User: A lone phenylalanine sits among the many arginines of this site on large ribosomal subunit protein uL22 from Hydrogenovibrio crunogenus. I want to understand what a 63-residue minibinder needs there.

The target sequence is: MQVSATHRFARISPQKARLVADLIRGKDVETAVNILAFSDKKASELMSKVLNSAIANAENNEGADIDELKVTEAYVNEGPIMKRMRARAKGRGNRILKRISHITVTVGDK

The starting design is: SEEEEREALSEAASDIAEDIGFAVFNDLAAKYGGMMSEEDEYELFVDVMQSYFDLAEAFVDSQ

In silico complex, binder last:
């Protein structure tokens, strides 16, 4: 059995999110939760929310035993780029590019 | 300086607009996301965010 959760339009760059995804891929769910809980990174906070959603979906929809779950997939797709405007200085506008991510975590008992 | 104050206002307004835009988008996606294609949801995100950034810019310009 495998159950996924996806957080679309996450306010984190794909590069930062992928570093955290690499930390939890293949880990027991309990280990992954601990890794994310002891990290101070914003990406870890966001990933923890996705992981918890996947766990809850596995419990609620499939009756899964949390003790047997592992993170079978953890990946990040690129979302849109936001073009945020700054106030003009000397008649020129500056744009700040913000990258958005779609984060997917899959948990399973095999 | 006056330029520093105007830049601080613009940054604050943009931060507020970003926060509101994400909150509005997340509410709409939670309520109506199942009725939208991925392309429609992407367009909604861009439209919502741009609308609030435009309001922030107009607010700053009016000061």
């Amino acid at each position: 059995m495998q159950v996924s959760a996806t957080h679309r339009f996450a306010r984190i760059s794909p590069q930062k999110a992928r570093l955290v995804a690499d930390l939890i891929r293949g880990k027991d769910v309990e280990t992954a939760v601990n890794i994310l809980a002891f990290s101070d990174k914003k990406a870890s906070e966001l990933m923890s929310k996705v992981l918890n959603s996947a766990i809850a979906n596995a419990e609620n929809n499939e009756g899964a035993d949390i003790d047997e779950l592992k993170v079978t997939e953890a990946y990040v797709n690129e979302g849109p780029i936001m073009k945020r405007m700054r106030a003009r200085a000397k008649g020129r506008g500056n744009r700040i590019l913000k990258r958005i991510s779609h984060i997917t975590v899959t948990v399973g008992d095999k | 300086s006056e330029e520093e104050e105007r830049e601080a206002l613009s940054e604050a307004a943009s931060d507020i607009a970003e926060d509101i835009g994400f909150a509005v988008f997340n509410d709409l996606a939670a309520k109506y996301g199942g009725m939208m294609s991925e392309e429609d949801e992407y367009e909604l995100f861009v439209d919502v965010m741009q609308s609030y950034f435009d309001l922030a810019e107009a607010f700053v310009d009016s000061q």

Advisor: Every structure and every effect on binding here is a computed prediction, not a measurement. Each round is compared with the working design, the best so far. Initially that is the starting design, which cannot be placed reliably on the target.

User: What does E11K do in the binder's first helix?

Advisor: Predicted binding is essentially unchanged. The substitution reverses a charge, and the lysine only grazes target R84. With no reliable starting pose, there are no earlier contacts to compare. E11 stays.

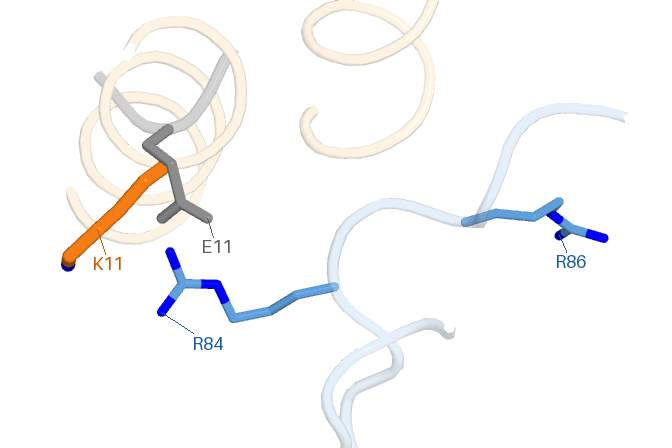
E11K beside target R84 and R86, with the old side chain gray, the new one orange and target residues blue. The close-ups each come from a single predicted structure, whose polar contacts are dashed; the discussion ignores those that don't recur across predictions.

User: What about M49L with F53W in the second helix?

Advisor: Predicted affinity decreases. A branched side chain and a larger ring keep both positions hydrophobic, but neither design has a dependable pose, so contacts cannot explain the result.

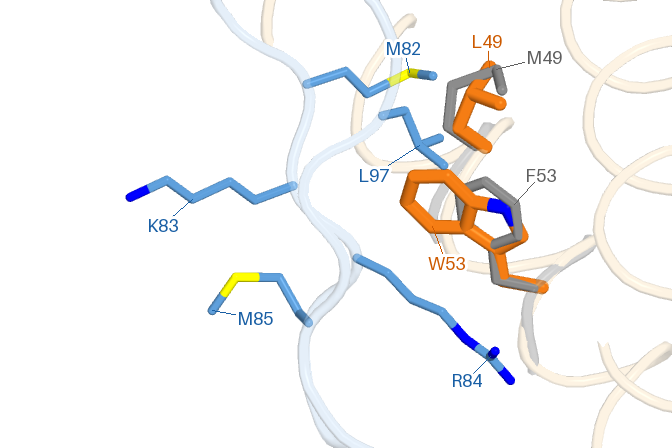
M49L and F53W near target M82, K83, R84, M85 and L97, with the old binder overlaid on the new pose.

User: And D15E with D19H in the first helix?

Advisor: The pair is inferior by the score and is dropped. It lengthens one acid and removes another. Losing negative charge may suit this basic target poorly, though the placement remains uncertain.

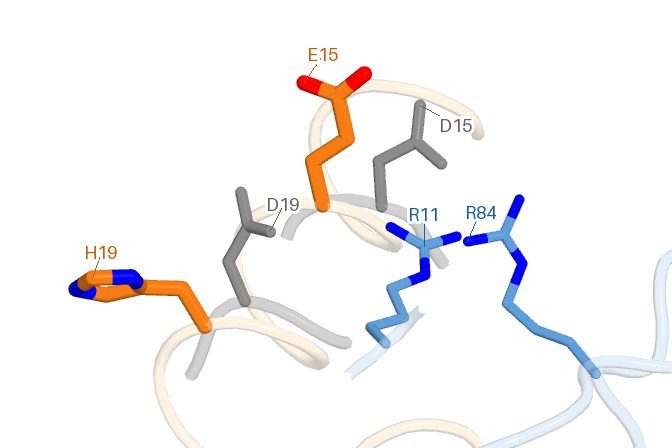
D15E and D19H with target R11 and R84.

User: How does F25N fare, further along that helix?

Advisor: Predicted binding is reduced, so F25 stays. A small polar amide replaces a hydrophobic ring, but without a trustworthy pose no particular contact can be blamed.

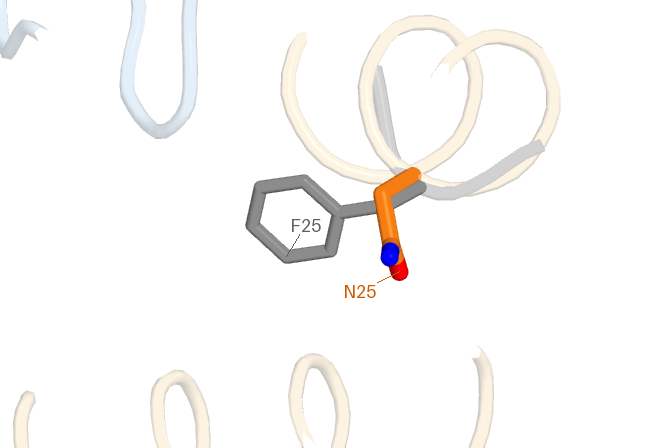
F25N, with the old binder overlaid on the new pose and no target residue near enough to draw.

User: What happens with Y42D in the second helix?

Advisor: Predicted affinity increases, and Y42D enters the working design. The binder now takes a defined position, with D42 forming a salt bridge to target R8 and resting against target F9 and P80. A short acid paired with arginine plausibly helps anchor the helix.

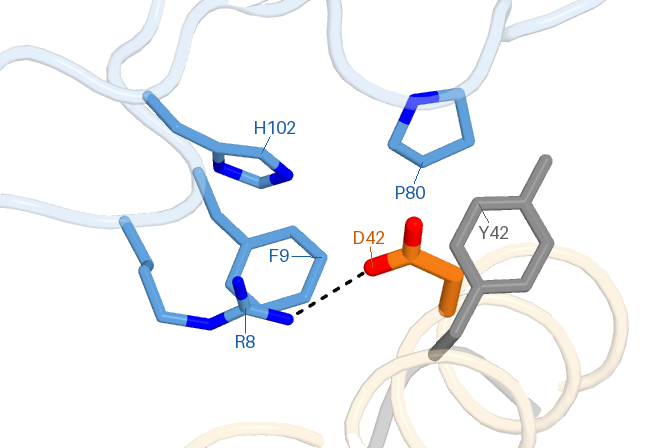
Y42D among target R8, F9, P80 and H102.

User: With D42 in place, what does S14D do in the first helix?

Advisor: It is predicted to destabilize the complex. Like serine, the aspartate lies against target R84, and it adds a salt bridge to target R86. However, binder E11 and D15 lose their bridges to R84, and binder S10 loses its hydrogen bond to the R86 backbone. Another acid may disturb the neighboring charge pairs.

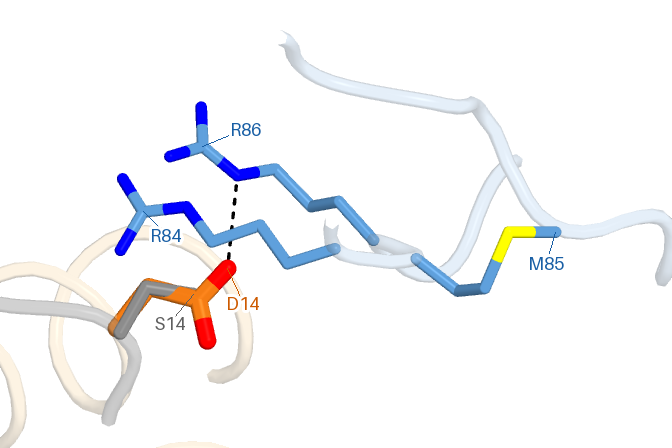
S14D beside target R84, M85 and R86.

User: And S14N at the same position?

Advisor: Predicted affinity is about the same, so serine stays. Asparagine keeps the contact with target R84 and hydrogen-bonds to the backbone of target M85, while binder A56 loses its packing against M85. Since asparagine and aspartate are similar in size, charge is the likelier problem in the previous round.

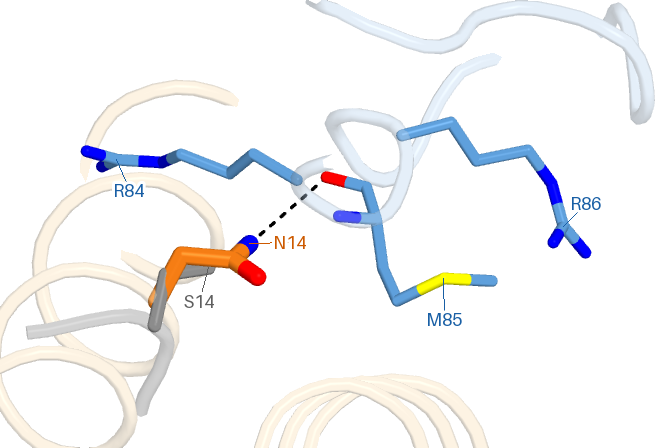
S14N beside target R84, M85 and R86.

User: What about S10A, one turn earlier?

Advisor: Predicted binding is effectively unchanged, and S10 is retained. Serine hydrogen-bonds to the backbone of target R86 and touches target A87, whereas alanine only brushes target M85. Binder A56 also loses its packing on M85. These contacts appear dispensable.

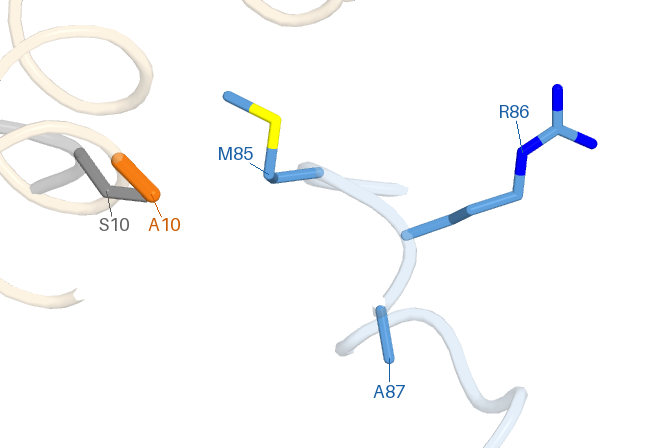
S10A with target M85, R86 and A87.

User: How do A13W and D19Y fare together in the first helix?

Advisor: Predicted affinity is lower. A13 has only a glancing contact with target M85, and D19 forms a salt bridge with target R11, but neither aromatic replacement finds a lasting partner. Elsewhere, gains such as binder E3 against target A89 come with losses such as binder F22 against R11. Loosening around R11 may matter, though neither substitution is isolated.

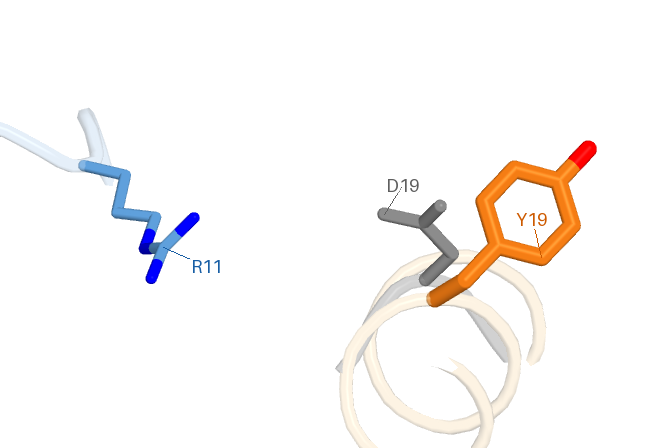
D19Y beside target R11.

User: What does V46W do in the second helix?

Advisor: It is inferior by the score. Valine rests on target P80, and tryptophan reaches target M82 as well, but the binder shifts. It gains contacts with target K98 and M85, while binder S10 loses target R86 and A87 and binder E11 loses its bridge to target R84. The ring may be too bulky for the original fit.

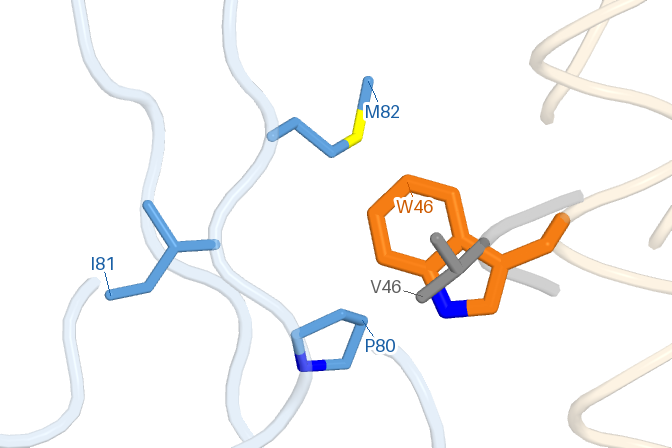
V46W with target P80, I81 and M82.

User: And F25K in the first helix?

Advisor: Predicted affinity decreases. Both side chains touch target F9, though binder A56 loses its packing on target M85. That loss also occurs in neutral rounds, so more probably a flexible, positive lysine is a poor stand-in for a ring on this basic surface.

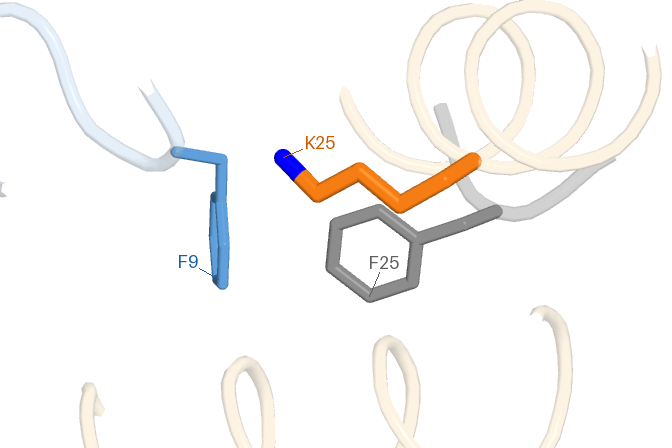
F25K beside target F9.

User: What about E7D with F45Y, one in each helix?

Advisor: Predicted binding is reduced. E7 lies against target R88, while the shorter aspartate has no persistent contact. F45 nestles among target F9, P80, M82 and I100, and tyrosine loses M82. The binder also moves, bringing its R6 near the like-charged target R92. A hydroxyl may suit that hydrophobic patch poorly, but either substitution could be responsible.

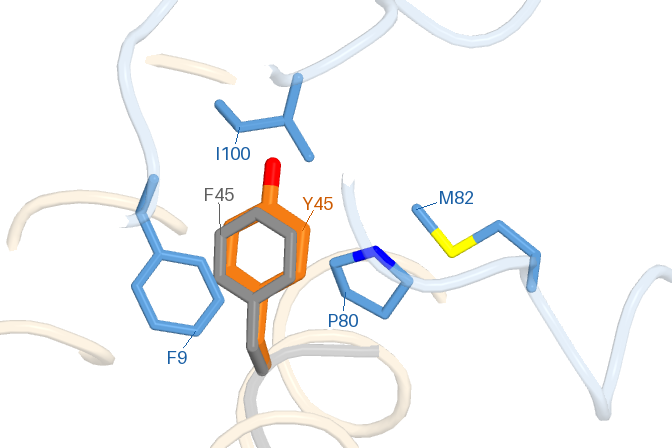
F45Y among target F9, P80, M82 and I100, with the old binder overlaid on the new pose.

User: What does E18Y do in the first helix?

Advisor: Predicted affinity decreases sharply. E18 forms salt bridges with target R11, R84 and K98 and lies against R11 and target M82. With tyrosine, the binder has no reliable placement at all. This suggests that an acid amid those positive charges organizes the interface.

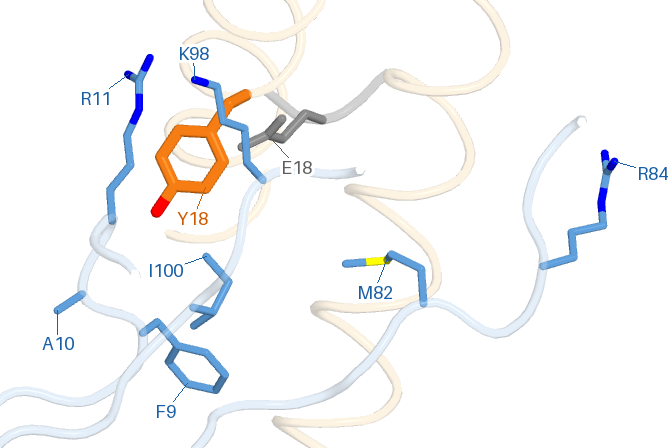
E18Y with target F9, A10, R11, M82, R84, K98 and I100.

User: How about E7I with F22W, both in that helix?

Advisor: The pair is predicted to stabilize the complex, and both join the working design. Isoleucine keeps target R88 and adds target A89, which binder E3 and R6 now also engage. Tryptophan keeps target R11 and I100 while trading target M82 for F9. The new packing may outweigh the loss of binder S10's hydrogen bond and the salt bridges of binder E11 and D19, but the credit cannot be divided.

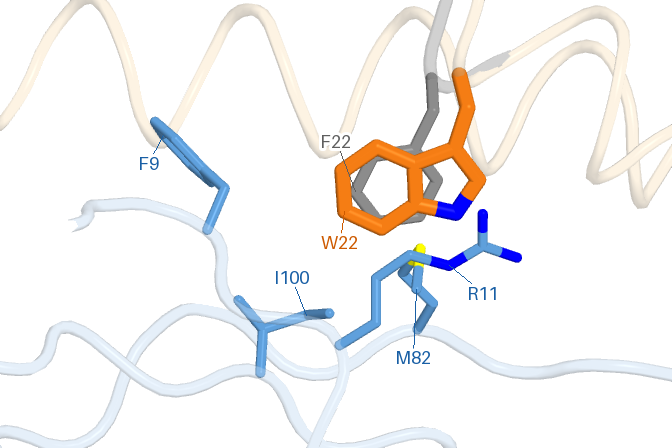
F22W among target F9, R11, M82 and I100.

User: What does S14A do on that background?

Advisor: Predicted binding is improved, and S14A is carried forward. Serine lies against target R84, whereas alanine meets target M85. Binder E11 regains its bridge to R84, binder F53 reaches target K83, and binder E18 touches target M82 while losing its bridge to target K98. A small, nonpolar, helix-favoring residue plausibly seats better here than serine, asparagine or aspartate.

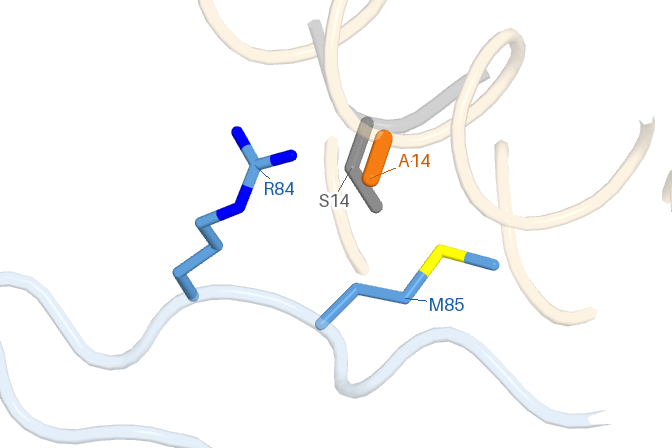
S14A beside target R84 and M85.

User: And E18H with A56L, one in each helix?

Advisor: Predicted affinity is far lower, so neither is kept. Beforehand, E18 bridges target R11 and R84 and touches target M82, while A56 just skims target M85. Afterward, the binder cannot be placed with confidence. Given E18Y, losing the acid is the likely cause, although leucine may contribute.

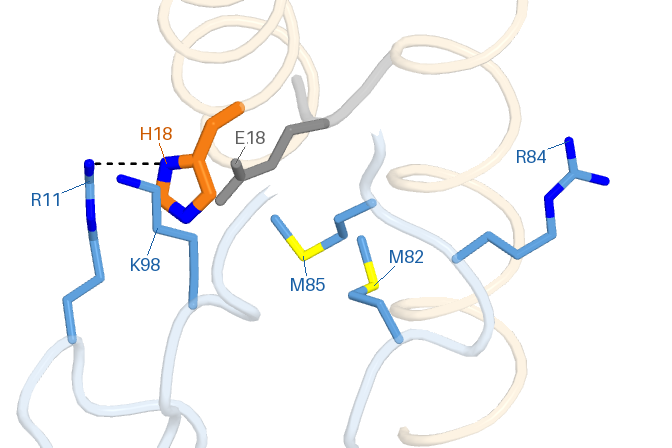
E18H with target R11, M82, R84, M85 and K98.

User: Which design comes out best overall?

Advisor: The one carrying E7I, S14A, F22W and Y42D. Its predicted affinity is far higher than that of the starting design, and its interface is modelled with confidence.

Its sequence is: SEEEERIALSEAAADIAEDIGWAVFNDLAAKYGGMMSEEDEDELFVDVMQSYFDLAEAFVDSQ

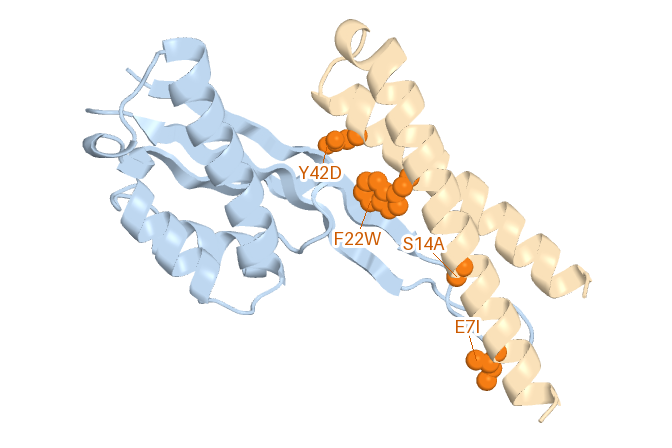
The whole final complex, with the target pale blue, the binder pale orange and side chains that differ from the start as orange spheres.

User: So what does this target want from a binder?

Advisor: The predictions favor acids facing the target's arginines around a hydrophobic center. The clearest cases are binder E18, between target R11 and R84, and binder D42, at target R8. In the final model, binder E38 and E41 also pair with R8, and binder E11 and D15 with R84. Binder D54, E57 and D61 meet target R92 or R95, though no round tests those pairs.

In the center, the favored design sets binder W22, F25 and F45 around target F9, and binder M49 and F53 on target M82. Compact nonpolar side chains suit the close approaches, with binder A14 at target M85 and binder V46 at target P80. Binder I7 adds packing on target A89, although I7 and W22 are supported only as a pair.

The predictions argue against removing the binder's acid at 18, adding one at 14, putting a bulky ring at 46, or replacing the ring at 25 with a polar or positive side chain. A new contact is worth judging alongside those it displaces.